# Side-chain preferences of a minibinder against a PUA domain-containing protein

The target is a PUA domain-containing protein.

Target sequence: MDATERRQLATVADHQFGRGAGAALFPDDEEPEVRRTTSGRPSQIHVGPDAGGHDDLGRPAGERLVSYGDDGRFRLGLAGGRRLVESLPSPTGRIVVGDESEPFVREGKNVFAKFVRAVGSEIRPGDEVAVVHEEGRLLAVGRAELPASAIETFDTGMAVKVKSGNRG

Starting binder sequence: EYEKAREKGVVREDYELMVSYLINDLHYTRAEAEEWLASKSRKTLKGFLEYMLEHQGASDEEIRRIVARRN

Modelled complex:
């Protein structure tokens, strides 16, 4: 990934997740493994040891940071969610839950609005979000199904469709 | 074990359901499941039960009926 592309992706990340997200996801001192479409557009970005390798089933090794869609939007991997939670002020880009939710959410079950303790006020349906425990630990990444105002107002419905649970 | 859950208002049927769910659906060992249930507050256990029933496809009416029996 060259410097021009890094800057472009960082700009998109800042627009999607807020100021500072691009620097958090794409630090200058890291060389992520980038998978590309046939047209050359980035499609999946992996980080960490073994990022350039494949597991026993031929799937990419390393941690998925983000996927990048043809709609110009990122989808979070657990590594991406972790970086955003660590870099952005709470509760920006996240939904906060308690002990009753944690076992379910870590296993990839959805988040119900009634159990949400805090939510980033900027969150709208379709947004990629992190799900965190009240103590700050990452539980999952997923897609918001309700806007922040509805999550805060209603005690029914699904707040987050979980995409990846943090089992470890 | 069940005795700590009983002190928190959990009936034995619900305890056994929660233990079974933690093991079979959430991949805990029995020891982990029982320790988790023993370590959590009454409010947390009630919330867990509601969460569990929702994910098992129980109707809102069934959930209300089951939860109402706890008090």
């Amino acid at each position: 990934m060259d410097a021009t592309e890094r800057r472009q992706l960082a700009t998109v990340a800042d627009h999607q997740f807020g100021r500072g997200a691009g620097a958090a996801l794409f630090p200058d001192d890291e060389e992520p493994e980038v998978r590309r479409t046939t047209s050359g557009r980035p499609s999946q970005i992996h980080v960490g040891p073994d990022a350039g390798g494949h597991d026993d089933l031929g799937r990419p090794a390393g941690e998925r940071l983000v996927s990048y869609g043809d709609d110009g939007r990122f989808r979070l991997g657990l590594a991406g969610g972790r970086r955003l939670v660590e870099s952005l002020p709470s509760p920006t880009g996240r939904i906060v839950v308690g002990d009753e939710s944690e076992p379910f959410v870590r296993e990839g079950k959805n988040v119900f609005a009634k159990f949400v303790r805090a939510v980033g006020s900027e969150i709208r349906p379709g947004d990629e979000v992190a799900v965190v425990h009240e103590e700050g630990r990452l539980l999952a990444v997923g897609r918001a199904e309700l806007p922040a105002s509805a999550i805060e107002t209603f005690d029914t419905g699904m707040a987050v469709k979980v995409k990846s649970g943090n089992r470890g | 074990e069940y005795e700590k859950a009983r002190e928190k208002g959990v009936v034995r049927e619900d305890y056994e359901l929660m233990v079974s769910y933690l093991i079979n659906d959430l991949h805990y060992t029995r020891a982990e499941a029982e320790e988790w249930l023993a370590s959590k507050s009454r409010k947390t256990l009630k919330g867990f039960l509601e969460y569990m029933l929702e994910h098992q496809g129980a109707s809102d009416e069934e959930i209300r009926r089951i939860v109402a029996r706890r008090n």

All structures and binding outcomes described here come from computational prediction, and none has been measured.

## 1. Design F48R

Binder Phe48, in helix 4, rests against target Pro103 and Phe104. If we introduce F48R, we see far looser predicted binding. The variant has no reliably modelled position on the target, so its contacts cannot be read. A charged guanidinium group is probably a poor substitute for a phenyl ring on this nonpolar surface. The starting sequence remains the working design.

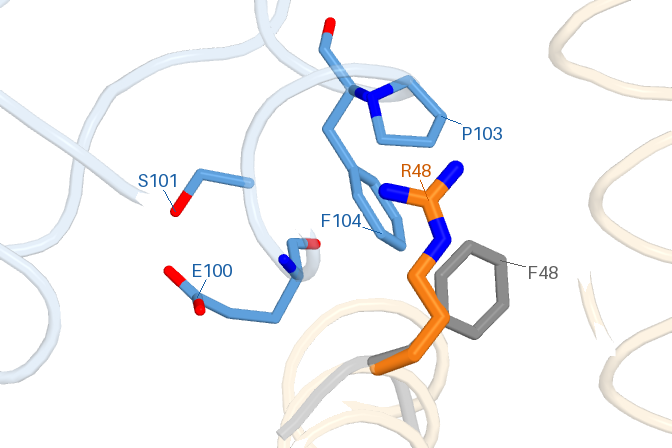
F48R laid onto the earlier design's pose, with the old side chain in gray, the new one in orange, and target Glu100, Ser101, Pro103 and Phe104 in blue. The close-ups each come from a single predicted structure, whose polar contacts are dashed; a bond that most other predictions lack is treated as absent in the text.

## 2. Design E54M

Binder Glu54, also in helix 4, lies against target Phe112. The E54M variant's affinity is estimated to be far higher than that of the working design. Met54 reaches both Phe112 and Phe115 of the target, while binder Glu50 settles against target Lys114 and Phe115. A flexible, nonpolar thioether likely suits these aromatic rings better than a carboxylate, which is costly to shield from water. E54M is carried forward.

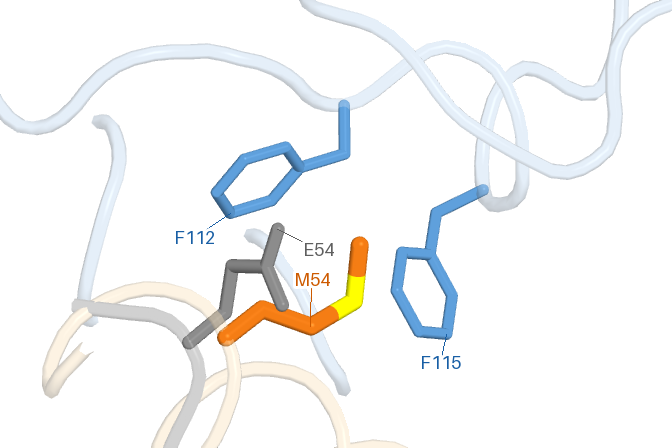
E54M beside target Phe112 and Phe115.

## 3. Design Y51I

Binder Tyr51, in helix 4, contacts target Glu100, Ser101, Phe104, Phe112 and Phe115, and hydrogen-bonds to the backbone of target Asn110. When introduced into this binder, Y51I improves predicted binding. In this model Ile51 gives up the hydrogen bond and the Phe112 contact but keeps the rest. These losses do not explain the gain; perhaps a compact aliphatic group fits the site more easily. Y51I joins E54M in the working design.

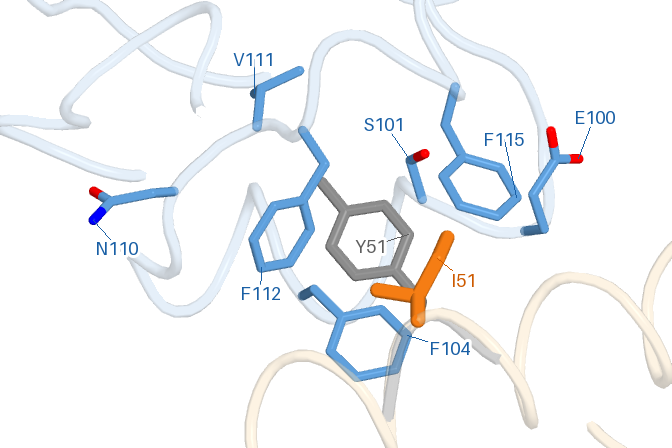
Y51I among target Glu100, Ser101, Phe104, Asn110, Val111, Phe112 and Phe115.

## 4. Design L26H

In the working design, Leu26 of binder helix 2 touches target Pro103, Phe104, Glu107 and Lys109. The L26H variant is one to drop, as it is predicted to bind far worse. His26 hydrogen-bonds to the Pro103 backbone but loses Phe104 and Lys109, and binder Leu22 replaces binder Tyr28 against Pro103. The new polar bond apparently cannot repay the lost hydrophobic packing.

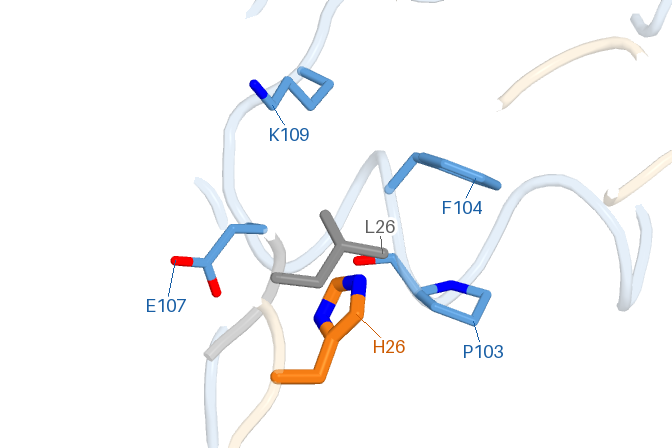
L26H with target Pro103, Phe104, Glu107 and Lys109.

## 5. Design L22M

Binder Leu22, in helix 2, only grazes target Pro103. Introducing L22M keeps predicted affinity about where it was. Met22 makes no lasting contact with the target, which suggests that the original touch contributes little. The working design retains leucine.

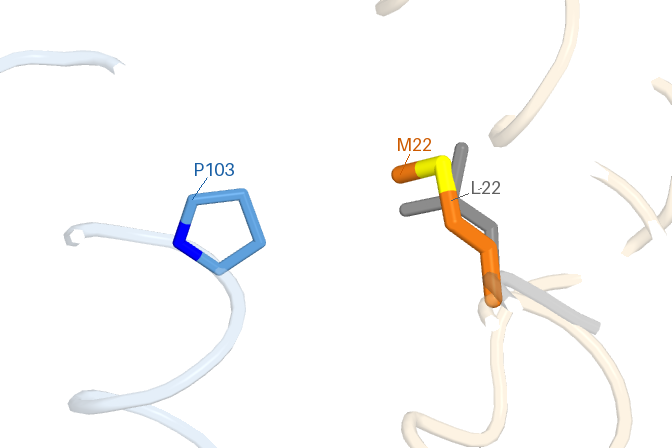
L22M near target Pro103.

## 6. Design L17S

Binder Leu17, in helix 2, has no consistent partner on the target. When L17S is introduced, the modelled complex is about as tight as before. Serine also stays clear of the target, which is presumably why so marked a change in size and polarity is tolerated. The mutation is not adopted.

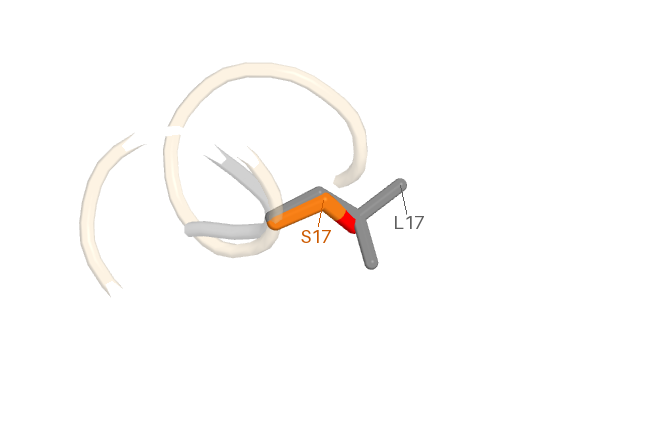
L17S, with no target residue close enough to be drawn.

## 7. Design H27N

His27, in a binder loop, hydrogen-bonds to target Glu107. If we introduce H27N, we see steady predicted binding. Asn27 preserves the bond and also leans against Glu107. Its amide can donate a hydrogen bond much as an imidazole does, so the two seem interchangeable here. His27 stays.

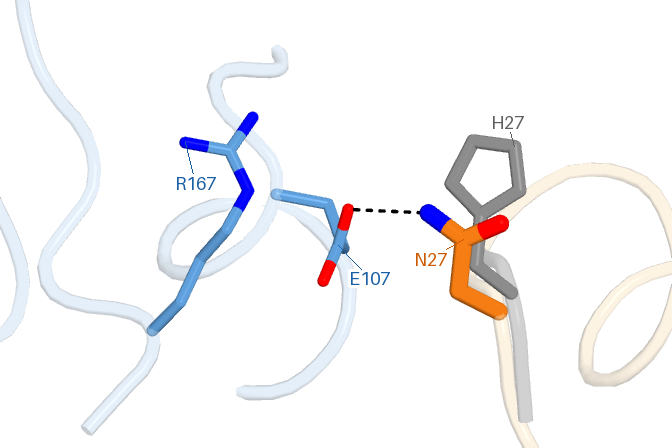
H27N with target Glu107 and Arg167.

## 8. Design Y21N

Binder Tyr21, in helix 2, sits against target Phe104. The Y21N variant's affinity is estimated to be close to that of the working design. Asn21 only brushes Phe104, so the tyrosine contact appears dispensable, perhaps because other binder residues still cover that ring. The working design is unchanged.

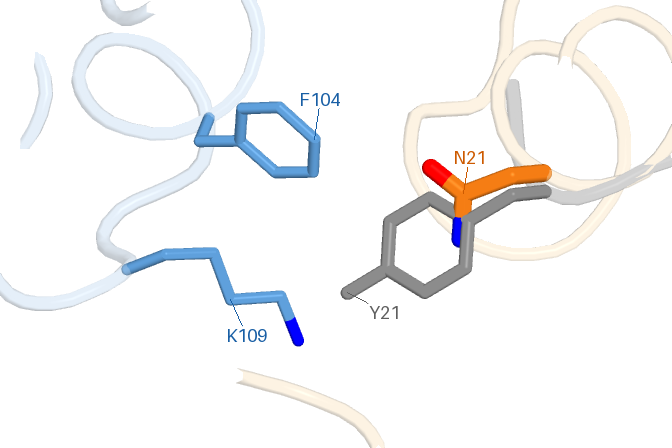
Y21N near target Phe104 and Lys109.

## 9. Design F48K

This design returns to binder Phe48, which covers target Pro103 and Phe104. Placed in this binder, F48K severely impairs predicted binding. Lys48 leaves both residues and makes only glancing contact with target Glu100.

The surrounding interface also shifts. Binder Trp36 gains target Glu100, Phe104 and a hydrogen bond to the Asp99 backbone, while binder Leu26, Tyr28 and Thr44 lose target Lys109, Pro103 and Asp99, respectively. As with arginine, the likely cause is a charge placed where nonpolar cover is needed. Phe48 is retained.

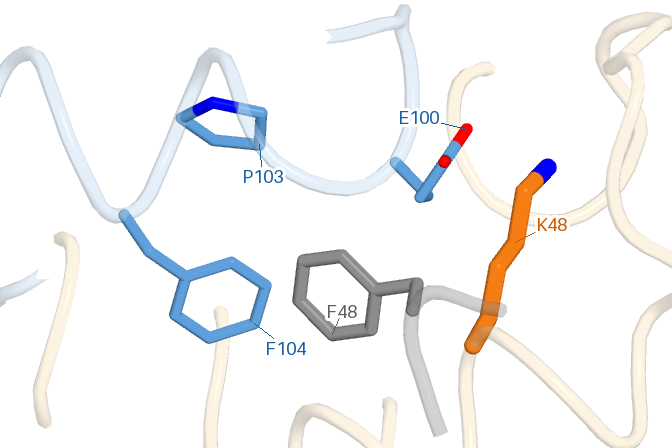
F48K with target Glu100, Pro103 and Phe104.

## 10. Design L26V

Binder Leu26 spans target Pro103, Phe104, Glu107 and Lys109. The L26V variant is set aside, with weaker predicted binding. Val26 keeps Pro103 and Glu107 but loses Phe104 and Lys109, and binder Leu22 again takes over from Tyr28 at Pro103. Valine seems too short for the site, although its nonpolar character may explain why it costs less than histidine.

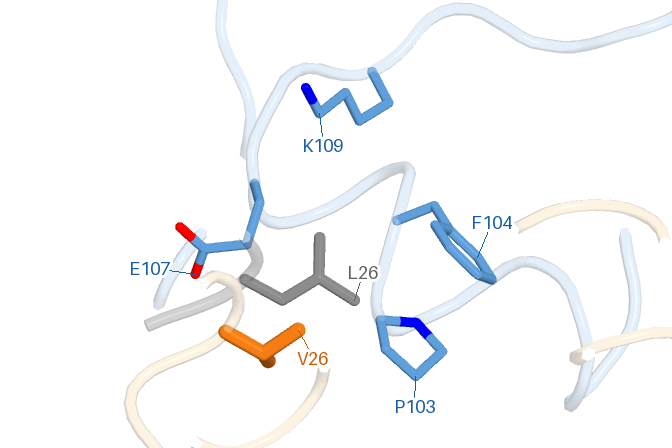
L26V beside target Pro103, Phe104, Glu107 and Lys109.

## 11. Design W36I

Binder Trp36, in helix 3, lies against target Pro103. Introducing W36I lowers predicted affinity. Ile36 scarcely reaches the proline, and a new contact between binder Tyr28 and target Glu107 does not make up the difference. Aromatic faces pair well with proline rings, an interaction that the smaller, branched isoleucine probably cannot reproduce. Trp36 stays.

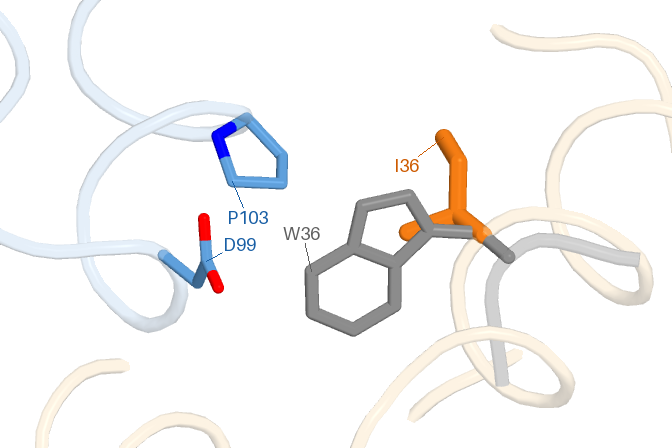
W36I near target Asp99 and Pro103.

## 12. Design L26I

Here binder Leu26, in contact with target Pro103, Phe104, Glu107 and Lys109, is exchanged for its isomer. When L26I is introduced, the predicted strength of the complex is essentially no different. Ile26 keeps all but Lys109, which binder Tyr21 picks up, and binder Tyr28 loses Pro103.

That Tyr28 contact also disappears with histidine and valine, so its loss is unlikely to explain their penalties. Reaching Phe104 is the more plausible requirement. The working design keeps leucine.

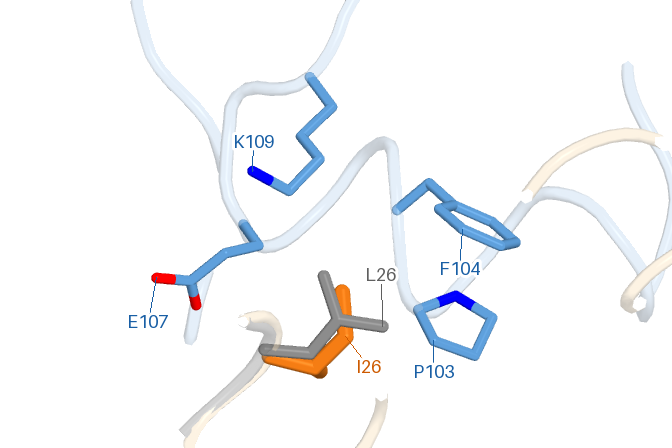
L26I with target Pro103, Phe104, Glu107 and Lys109.

## 13. Design D25Q

Binder Asp25, in helix 2, makes marginal contact with target Lys109. If we introduce D25Q, predicted binding holds steady. Gln25 engages the lysine just as faintly, suggesting that the negative charge contributes little here. The mutation is not carried forward.

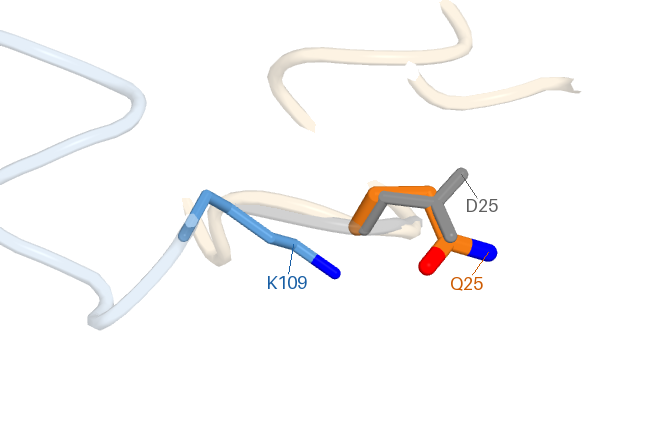
D25Q near target Lys109.

## 14. Design D25E

Binder Asp25, at the fringe of target Lys109, is now lengthened by a methylene group. The D25E variant's affinity is estimated to be similar to that of the working design. Glu25 does form a salt bridge with Lys109, but competition from water and the cost of ordering flexible side chains may cancel its value. Asp25 remains.

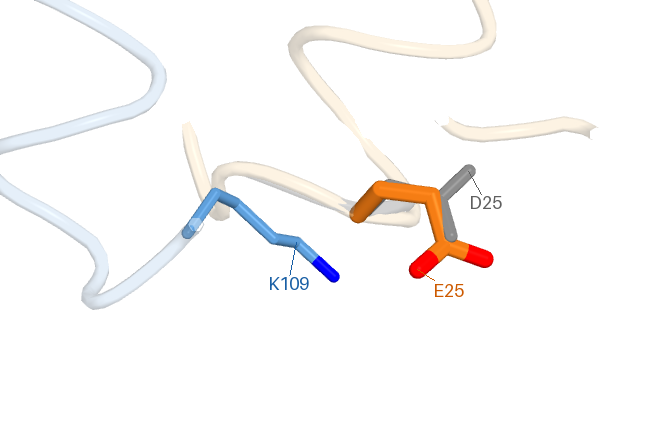
D25E beside target Lys109.

## 15. Design T44K

Binder Thr44, in helix 4, touches target Asp99 and Glu100. In this binder, T44K has no appreciable effect on predicted binding. Lys44 stays against Asp99 and forms a salt bridge with it, but loses Glu100. The gain and loss may offset each other, and threonine is kept.

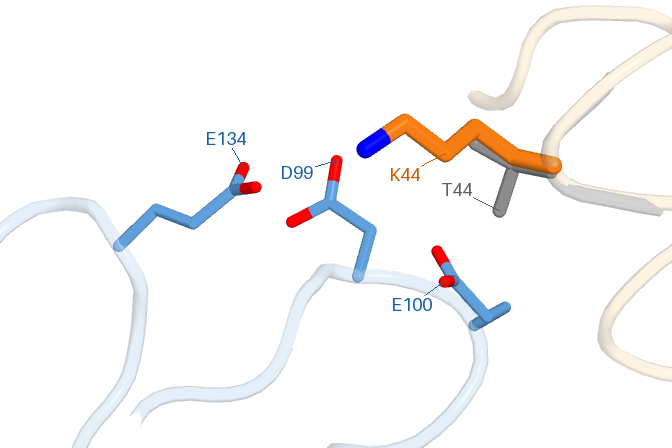
T44K with target Asp99, Glu100 and Glu134.

## 16. Design H55F

Binder His55, in helix 4, meets target Phe104, Lys109, Asn110 and Phe112. The H55F variant brings neither gain nor loss in predicted binding. Phe55 touches the same residues, which suggests that a flat ring matters more here than histidine's polar nitrogens. The working design retains His55.

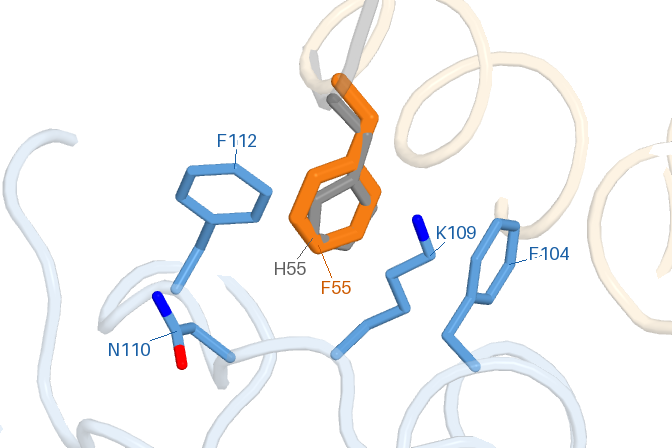
H55F among target Phe104, Lys109, Asn110 and Phe112.

## 17. Design R70M

Arg70, in a loop at the binder's C-terminus, makes no persistent contact with the target. Introducing R70M raises predicted affinity. Met70 makes none either, so the contacts do not explain the result; an indirect effect on the binder's charge or conformation is possible. R70M joins E54M/Y51I in the working design.

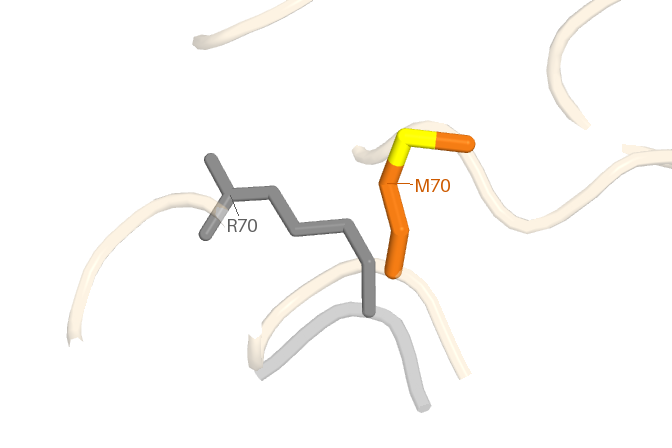
R70M, with no target residue near enough to be shown.

## 18. Design T44Y

This design places an aromatic ring at binder Thr44, which adjoins target Asp99 and Glu100. When T44Y is introduced, the complex is predicted to be weaker. Tyr44 keeps both contacts, but binder Ile51, which touches target Phe112 in the current working design, no longer does so. A bulky, rigid ring may nudge helix 4 in a way that flexible lysine does not. Thr44 stays.

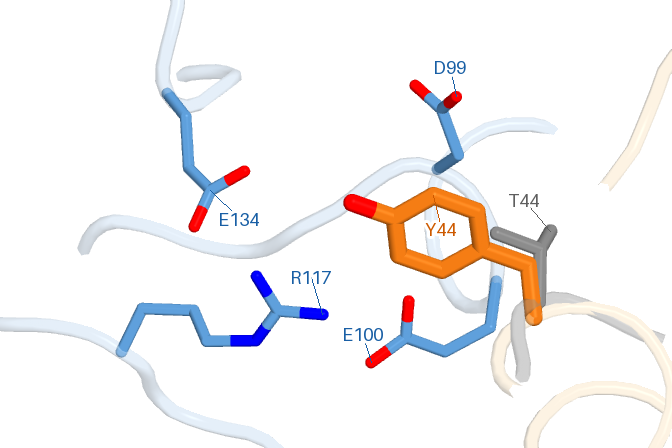
T44Y with target Asp99, Glu100, Arg117 and Glu134.

## 19. Design W36F

Binder Trp36, which rests on target Pro103, is exchanged for a smaller aromatic residue. If we introduce W36F, we see little change in predicted binding. Phe36 maintains the proline contact, while binder His27 switches from packing against target Glu107 to hydrogen bonding with it. Set beside W36I, this suggests that an aromatic face is useful but the full indole is unnecessary. The mutation is not adopted.

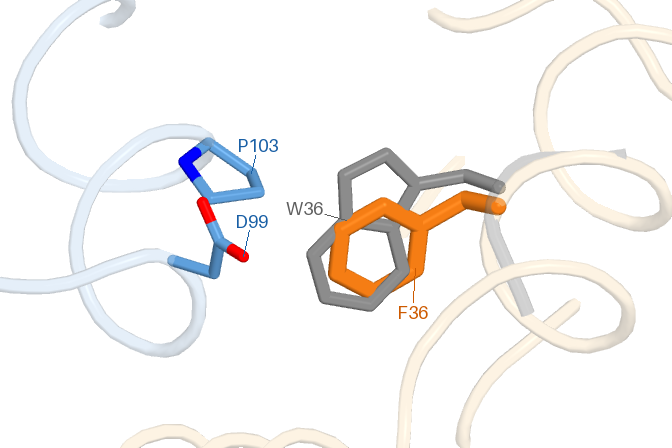
W36F beside target Asp99 and Pro103.

## The final design and the target's preferences

The highest-ranked design is Y51I/E54M/R70M, which is predicted to bind far better than the starting sequence and has a confidently modelled interface.

Final binder sequence: EYEKAREKGVVREDYELMVSYLINDLHYTRAEAEEWLASKSRKTLKGFLEIMLMHQGASDEEIRRIVARMN

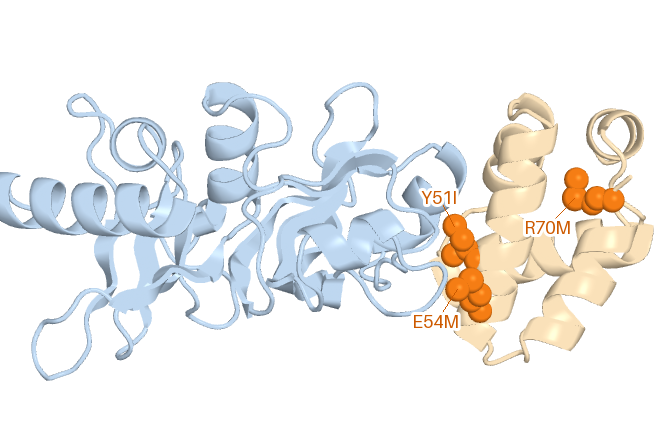
The whole final complex, with the target in pale blue, the binder in pale orange and the Y51I/E54M/R70M side chains as orange spheres.

The predictions favor a binder that covers target Pro103, Phe104, Phe112 and Phe115 with well-fitted, largely nonpolar side chains. Around Pro103 and Phe104, this means phenylalanine at binder position 48, leucine or isoleucine at 26, and tryptophan or phenylalanine at 36. Toward Phe112 and Phe115, they prefer compact isoleucine to tyrosine at binder position 51, and strongly prefer methionine to glutamate at 54. Either histidine or phenylalanine supplies a suitable ring at 55.

Binder positions 17, 21, 22, 25 and 27 tolerate the mutations tried, and added salt bridges at 25 or 44 bring no predicted benefit. Methionine at 70 is favored, though for no reason visible at the interface. The changes to avoid, according to these models, are a positive charge at 48, a polar or shortened side chain at 26, a smaller aliphatic residue at 36, and a bulky ring at 44.